# Mutations in a 68-residue minibinder against NfuA

The target was the Fe-S cluster biogenesis protein NfuA from Actinomycetota, possibly a single domain of it.

Target sequence: MPQVHDVQAAGSRVEALLADLGAPGDAATRAKAEELVRALVELYGAGLERIVEIVTEVRAAEVLRRLVDDRLVAGLLVLHDLHPLSAAERVRAALDTVRPYLGLHEGGVELLGVDEEGVVRLRLEGTCHGCPSSRITVTDAIERAVREAAPEVVRVDVEGVTDGRPELLQIRTRPPGPCPVPEPEAVP

Starting binder sequence: QRRSLIAKILHEAAQLLFFHRAAKNPEEKEEVLEKMQKLWEKYKDVLAEDKSAENRFKMLLVLLEDAV

This is the structural model for those sequences.
Amino acid sequence: MPQVHDVQAAGSRVEALLADLGAPGDAATRAKAEELVRALVELYGAGLERIVEIVTEVRAAEVLRRLVDDRLVAGLLVLHDLHPLSAAERVRAALDTVRPYLGLHEGGVELLGVDEEGVVRLRLEGTCHGCPSSRITVTDAIERAVREAAPEVVRVDVEGVTDGRPELLQIRTRPPGPCPVPEPEAVP
Amino acid sequence: QRRSLIAKILHEAAQLLFFHRAAKNPEEKEEVLEKMQKLWEKYKDVLAEDKSAENRFKMLLVLLEDAV
């Protein structure tokens, strides 16, 4: 994801300037300006690509690590599809990796998106059947996996929408402590 | 489809990165690095068809080799 302030601020300024050109109703001028912006972005993107390729070719791992971790540079790398793995790609891979260890079926946890503010939205399905404490444990493990895969994530929002989500019924009559032994429960 | 295969290759690489970060000792990290290298050798010709994907994978290799 682009870093919020530096890259976002530049993009917003460009959009504002383009909007000002379009306000007089001269579509040809705006189209030309958009073409100019695209050409410049492509030129600097190509330059950035060569820089990363050179760093990688000479195996300058410390330099590469600093580039991919720098807020401004990482934002540019993401913008140009040069970052080695996006936050969404890393989170999706982490979810697929931990899913079997949590006793979840394929699709039991699903990445809905990662927004520009760094909020990861997930949907949890299938593990919440009949056991609130199992759900809480799974949710905590998922959040840990997400944060390990994408340390830049600000917040993880888990939506338990599809499997008879429990909000009201779970706590009214159930004893504290262990759930009934559900068939899919896994040992941590 | 080449794009679907390339996406799967990068997804597998991302899973290996996750295992590498989660590994507790140098021996496990080295095992994951070896798997990443084998993935590269298996698919480098496919990745060469997409310069962006090839460059991204090469960056991952460099980063993982250094993190040992």

Every structure and every binding outcome below was computed; none was measured in the laboratory.

## 1. A14V/R21L/L60I

A14V/R21L/L60I: predicted binding deteriorated versus the parent, the starting design. In binder helix 1, A14 had packed on target L85, and V14 reached both L85 and E89. R21, also in helix 1, had hydrogen-bonded to the backbone of target A149, and L21 made no lasting contact. In helix 3, L60 had packed on target P84 and L85, but I60 kept only P84. The binder also shifted, and H11 exchanged its contacts with target R92, A93 and D96 for a hydrogen bond to E89. The loss of a polar partner at position 21 may have contributed, since leucine cannot replace arginine's hydrogen bond.

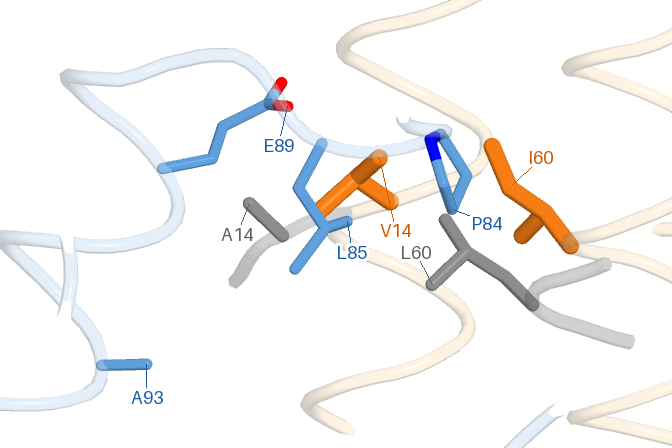
Close-up of A14V and L60I with target residues P84, L85, E89 and A93; the old side chains are gray, the new ones orange and the target's residues blue. These views use one predicted model apiece and draw its polar contacts as dashes; only those that persist from model to model count as bonds in the text.

## 2. L17I/K58E

In terms of predicted binding, L17I/K58E was a step backward from the parent. L17 in helix 1 had only grazed target L85, and I17 lost even that. K58 in helix 3 touched target T56 lightly, as did E58. With the pose shifted, binder R56 gained a salt bridge with target D81, while F18 no longer packed on target A94 and V98. The direct contacts were too slight to explain the result; the lost F18 packing is a possible cause.

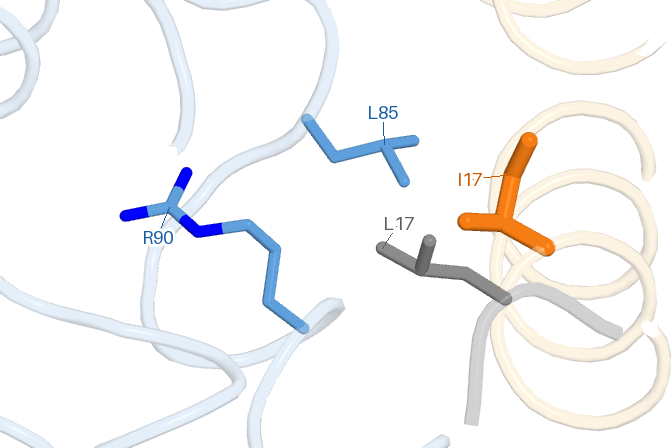
Close-up of L17I with target residues L85 and R90.

## 3. R56I/L60Y

The predicted binding call for R56I/L60Y against the target was a large loss. Both residues lie in helix 3. R56 had formed a salt bridge with target E89, hydrogen-bonded to the backbone of H83 and P84, and packed on P84. L60 had packed on P84 and L85. The variant's placement on the target was too uncertain for its new contacts to be read. Isoleucine has neither charge nor hydrogen-bonding groups in its side chain, so the loss of R56's polar contacts probably mattered, although the bulkier, more polar Y60 may have shared the blame.

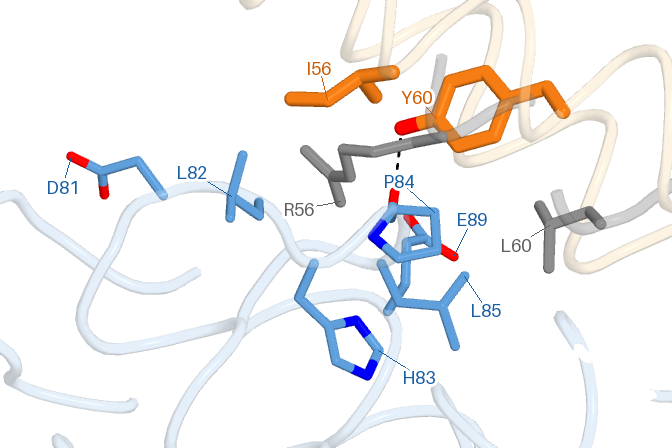
Close-up of R56I and L60Y with target residues D81, L82, H83, P84, L85 and E89.

## 4. A14F/F18I

A14F/F18I: predicted binding was worse than the parent's. F14 packed on target L85 and E89, where A14 had reached L85 alone. F18, one helical turn further along helix 1, had packed on target A94, T97, V98, A145 and E148; I18 held no steady contact. The pose moved, and H11 lost its contacts with target R92, A93 and D96. The larger side chain at position 14 apparently did not make up for the aromatic surface removed at 18, though the two effects were not separated.

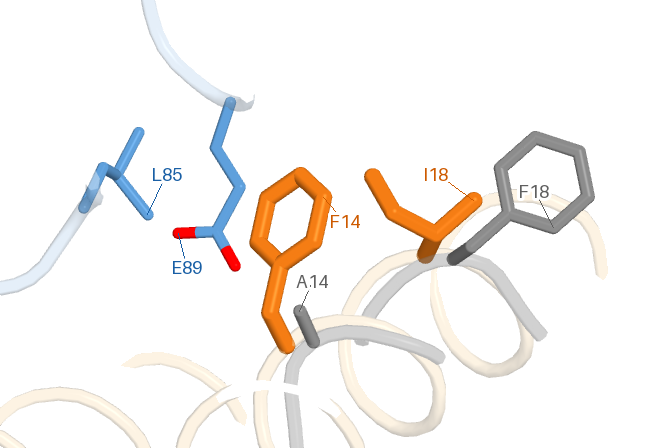
Close-up of F18I and A14F, with the old binder laid onto the new pose, and target residues L85 and E89.

## 5. N55F/R56F/L60M

In terms of predicted binding, N55F/R56F/L60M fell behind the parent. All three positions are in helix 3. N55 had hydrogen-bonded to target E53, whereas F55 packed on V52 and E53. F56 packed on target L82, H83 and P84, but gave up R56's salt bridge with E89 and its backbone hydrogen bonds. M60 only brushed P84. The binder gained nonpolar contact yet lost polar partners, and the latter may have weighed more.

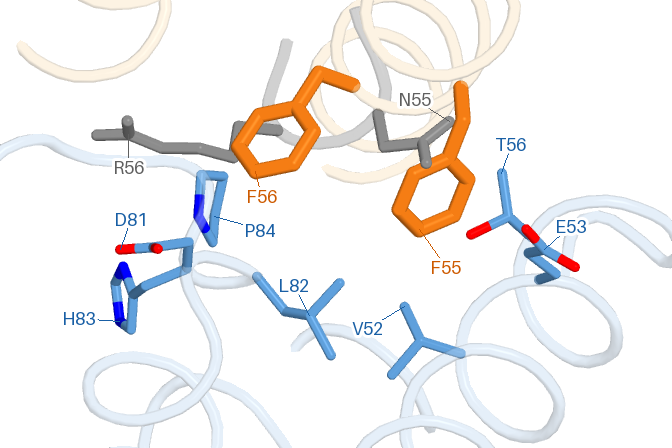
Close-up of R56F and N55F with target residues V52, E53, T56, D81, L82, H83 and P84.

## 6. L60K/E65P

The predicted binding call for L60K/E65P against the target was a loss. K60 formed a salt bridge with target E89 and hydrogen-bonded to the backbone of P84, replacing L60's packing on P84 and L85. Near the end of helix 3, E65 had paired with target R59, and P65 touched nothing steadily. The pose shifted as well. Proline cannot carry the negative charge that met R59, and it tends to disrupt helices, so E65P is a plausible source of the loss; the new charge pair at position 60 was not enough to offset it.

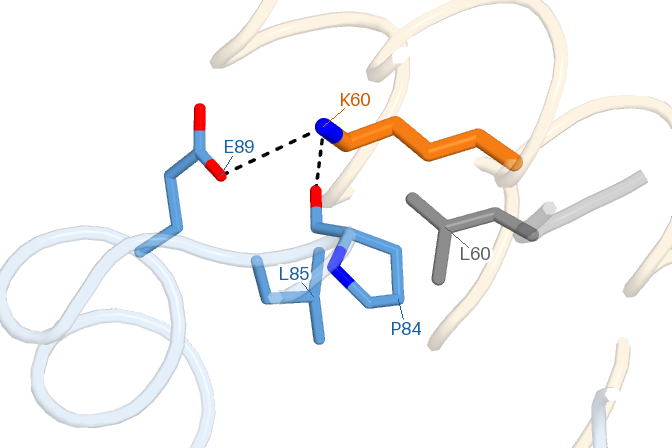
Close-up of L60K with target residues P84, L85 and E89.

## 7. A14V/L60Q

A14V/L60Q: predicted binding deteriorated sharply versus the parent. V14 packed on target L85 and E89, extending A14's contact with L85. Q60 hydrogen-bonded to the backbone of target P84 but no longer packed on P84 and L85. The pose shifted, and H11 again lost target R92, A93 and D96. Putting a polar side chain where leucine had met a nonpolar patch probably hurt, although this pair does not isolate position 60.

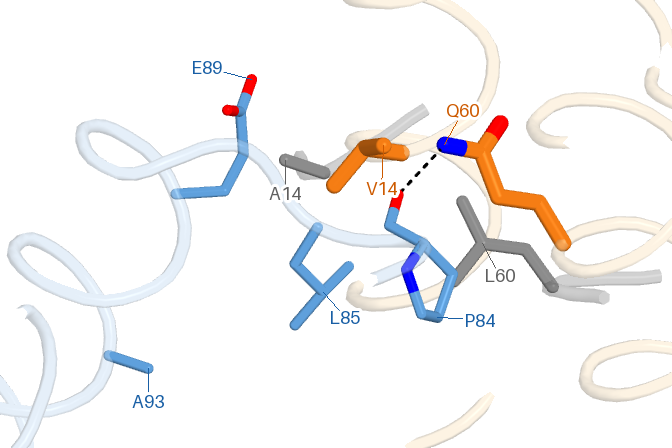
Close-up of A14V and L60Q with target residues P84, L85, E89 and A93.

## 8. S52K/D66A

In terms of predicted binding, S52K/D66A was an improvement over the parent, and it became the new parent. S52, in helix 3, had hydrogen-bonded to the backbone of target D81; K52 lay loosely near E49, H80, D81 and L82. In the loop after helix 3, D66 had packed on target A61 but sat close to the like-charged E62. A66 kept the A61 contact. Both mutations made the binder less negative beside acidic target residues, which may account for the gain. The pose shifted, and H11 exchanged its earlier contacts for a hydrogen bond to target E89.

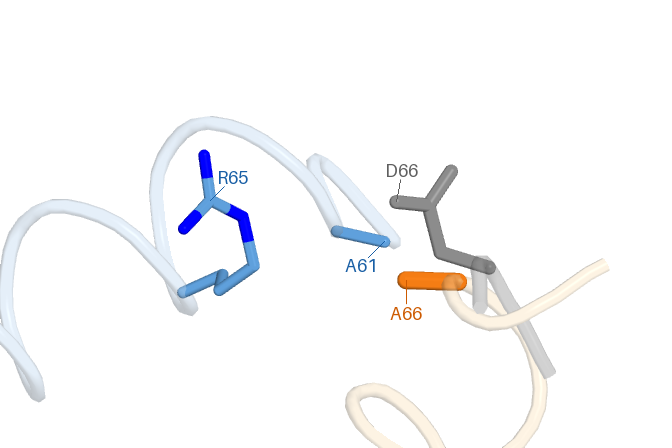
Close-up of D66A with target residues A61 and R65.

## 9. Q15E/L61E

The predicted binding call for Q15E/L61E against the target was a gain, and this variant became the parent. In the previous parent, neither Q15 in helix 1 nor L61 in helix 3 had a steady target contact. E15 formed a salt bridge with target R92, and E61 came within light reach of target R59. R56 stopped packing on P84. Placing negative charge near two target arginines is the likeliest reason for the gain, though the two mutations were not tested apart.

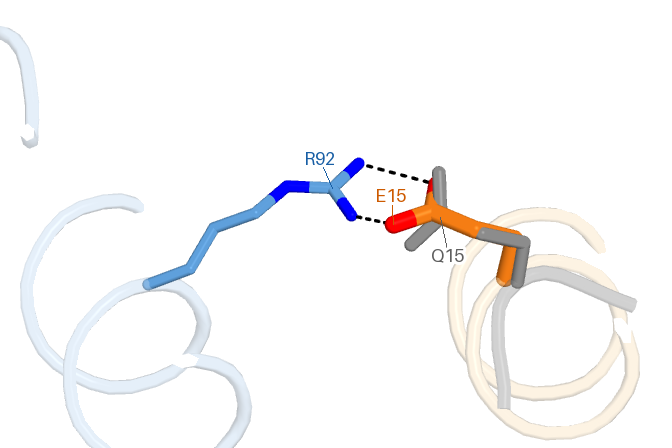
Close-up of Q15E with target residue R92.

## 10. K52E/V62E

K52E/V62E: predicted binding was far worse than the parent's. K52 had by now formed a salt bridge with target D81, and V62, also in helix 3, had packed on target R59, A61 and L64. No reliable placement emerged for the variant. E52 would put like charge near D81, and E62 would put a charge against the nonpolar A61 and L64; either could have contributed.

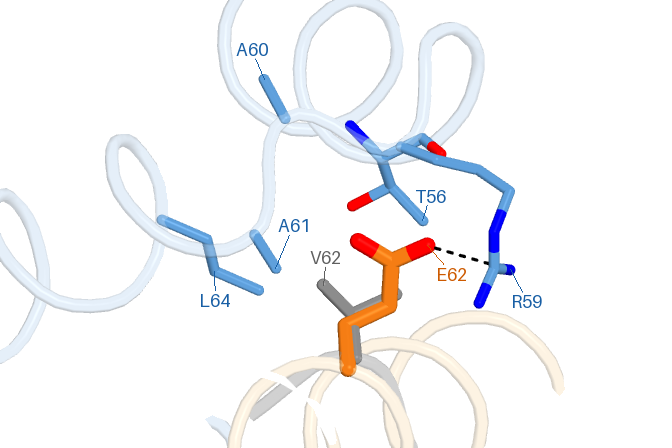
Close-up of V62E with target residues T56, R59, A60, A61 and L64.

## 11. L10F/N55F/R56P

In terms of predicted binding, L10F/N55F/R56P was a large step backward from the parent. L10 in helix 1 had only skimmed target E89. N55 had hydrogen-bonded to target E53, and R56 had held D81 through a salt bridge and hydrogen-bonded to the backbone of D81 and H83. The variant's position on the target could not be modelled with confidence. Proline removes arginine's charge and is poorly suited to the middle of a helix, so R56P is a probable contributor.

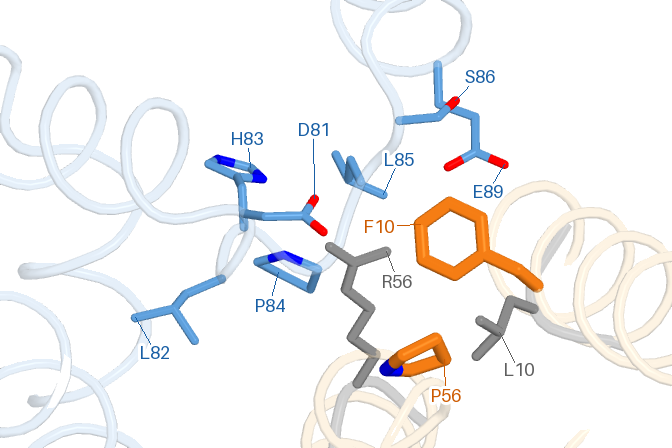
Close-up of R56P and L10F, with the variant laid onto the earlier design's pose, and target residues D81, L82, H83, P84, L85, S86 and E89.

## 12. K58L/M59F/E61K

The predicted binding call for K58L/M59F/E61K against the target was a loss. All three positions are in helix 3. L58 touched target T56 as faintly as K58 had. F59 packed on V52, L64, V68 and P84, giving up M59's contact with T56 but gaining V68. K61 placed positive charge near target R59, where E61 had offered the opposite charge. That reversal is the clearest unfavorable change, and A66 also lost its packing on target A61.

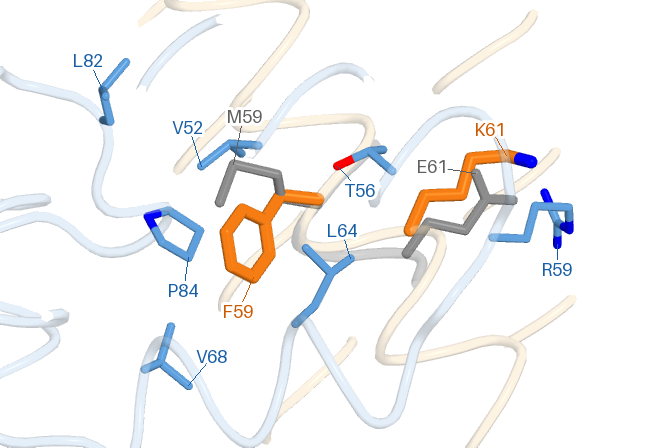
Close-up of M59F and E61K with target residues V52, T56, R59, L64, V68, L82 and P84.

## 13. A14V/L17F/K35E

A14V/L17F/K35E: predicted binding improved over the parent, and the variant replaced it. V14 kept A14's packing on target E89. L17 had made no steady contact, while F17 packed on target L85. Position 35, in helix 2, touched nothing before or after. R21, itself unchanged, gained packing on target A93 and hydrogen bonds to T97 and the backbone of A93, while H11 lost its hydrogen bond to E89. The larger aromatic surface at position 17 may have helped, but the gain belongs to the set.

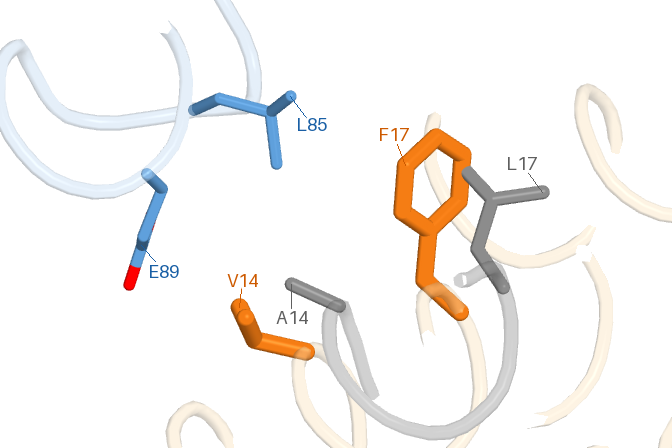
Close-up of A14V and L17F with target residues L85 and E89.

## 14. E15D/A22V/N55E

In terms of predicted binding, E15D/A22V/N55E was a step backward from the parent. D15 kept the negative charge but lost the salt bridge with target R92, perhaps because its side chain is shorter. Position 22 in helix 1 had no steady contact in either form. N55 had hydrogen-bonded to target E53; E55 packed there but brought like charge close, a second likely penalty.

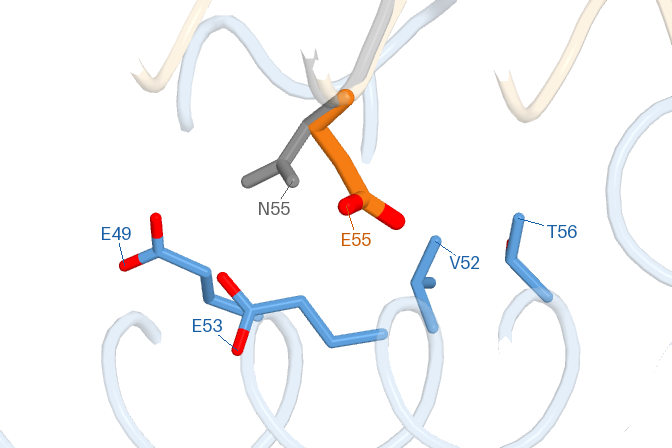
Close-up of N55E with target residues E49, V52, E53 and T56.

## 15. F18L/E61L

The predicted binding call for F18L/E61L against the target was a large loss. F18 had packed on target E89, R92 and A93, and L18 only grazed them. E61 had formed a salt bridge with target R59, and L61 had no steady contact. R21 also lost its contacts with target A93 and T97. Leucine cannot supply the charge that met R59, so that loss may have mattered, alongside the thinner packing at position 18.

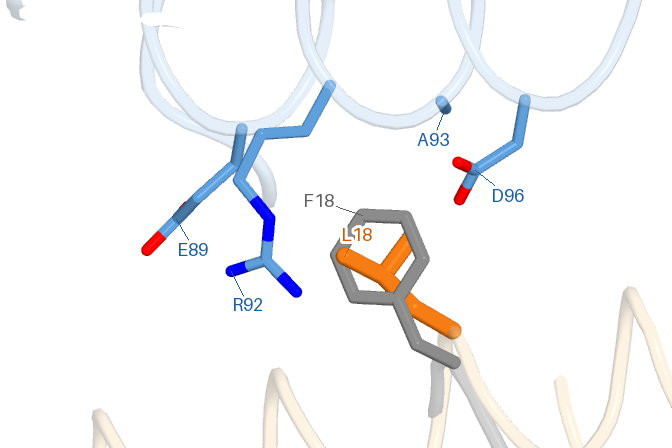
Close-up of F18L with target residues E89, R92, A93 and D96.

## 16. F18L/R21Q/A23S

F18L/R21Q/A23S: predicted binding held about level with the parent, which was retained. L18 lightly touched target L85, E89, R92 and A93. Q21 lost R21's packing on A93 and its hydrogen bonds to T97 and the backbone of A93. Position 23, in the loop after helix 1, had no steady contact in either form. V14 gained packing on target L85, but the contacts do not clearly explain why so much loss cost so little.

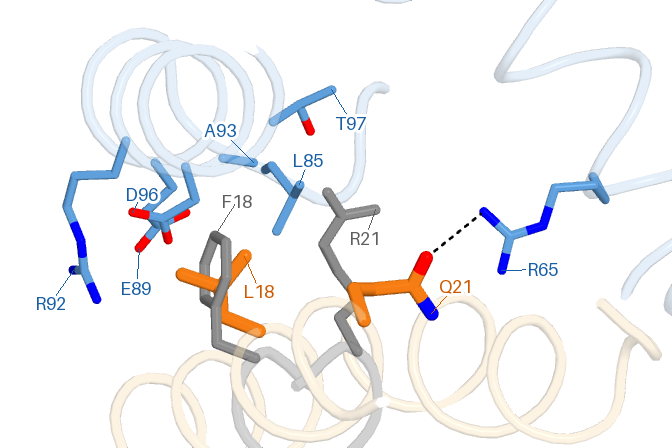
Close-up of F18L and R21Q with target residues R65, L85, E89, R92, A93, D96 and T97.

## Final design

The best design was the parent from step 13, carrying A14V/Q15E/L17F/K35E/S52K/L61E/D66A. It was predicted to bind far better than the starting design.

Final binder sequence: QRRSLIAKILHEAVELFFFHRAAKNPEEKEEVLEEMQKLWEKYKDVLAEDKKAENRFKMLEVLLEAAV

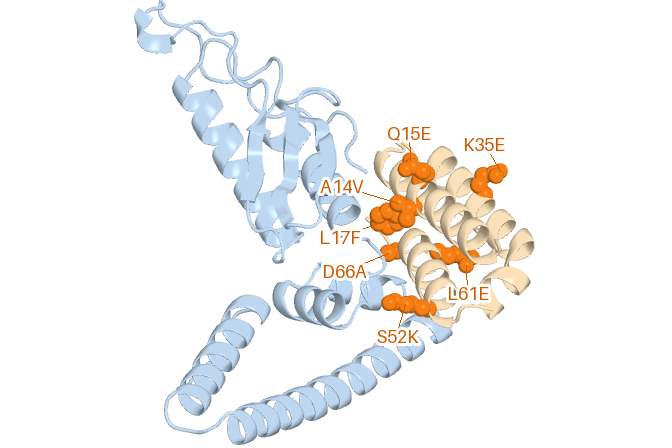
The whole final complex, with the target pale blue, the binder pale orange and the side chains that differ from the start shown as orange spheres.

## What this target wants from a binder

The predictions favor a binder whose helices 1 and 3 pair nonpolar packing with well-placed charge. On helix 3, M59, L60, V62 and L63 cover target V52, P84, A61, L64, R65 and V68. Every replacement tried at L60 accompanied a loss, even the lysine that gained a salt bridge, so leucine looks the safest choice, though no test isolated it. V62 should probably stay nonpolar.

Charge should oppose the target's own. Negative side chains suit binder positions 15, 61 and 65, facing target R92 and R59, and at 15 glutamate appears better than the shorter aspartate. Positive ones suit 52 and 56, near target D81 and E89. Isoleucine, phenylalanine and proline at R56 all came with losses. N55 is best left able to hydrogen-bond to target E53, without added negative charge.

On helix 1, phenylalanine at 17 came with a gain and isoleucine with a loss. Position 14 is less clear: valine appeared in both losing and winning sets. Position 18 favors an aromatic only tentatively, since leucine there accompanied both a large loss and a level result. R21's contacts likewise seem useful but not decisive. Above all, the predictions advise against like charges facing each other, proline within helix 3, and giving up a polar partner merely to gain nonpolar contact.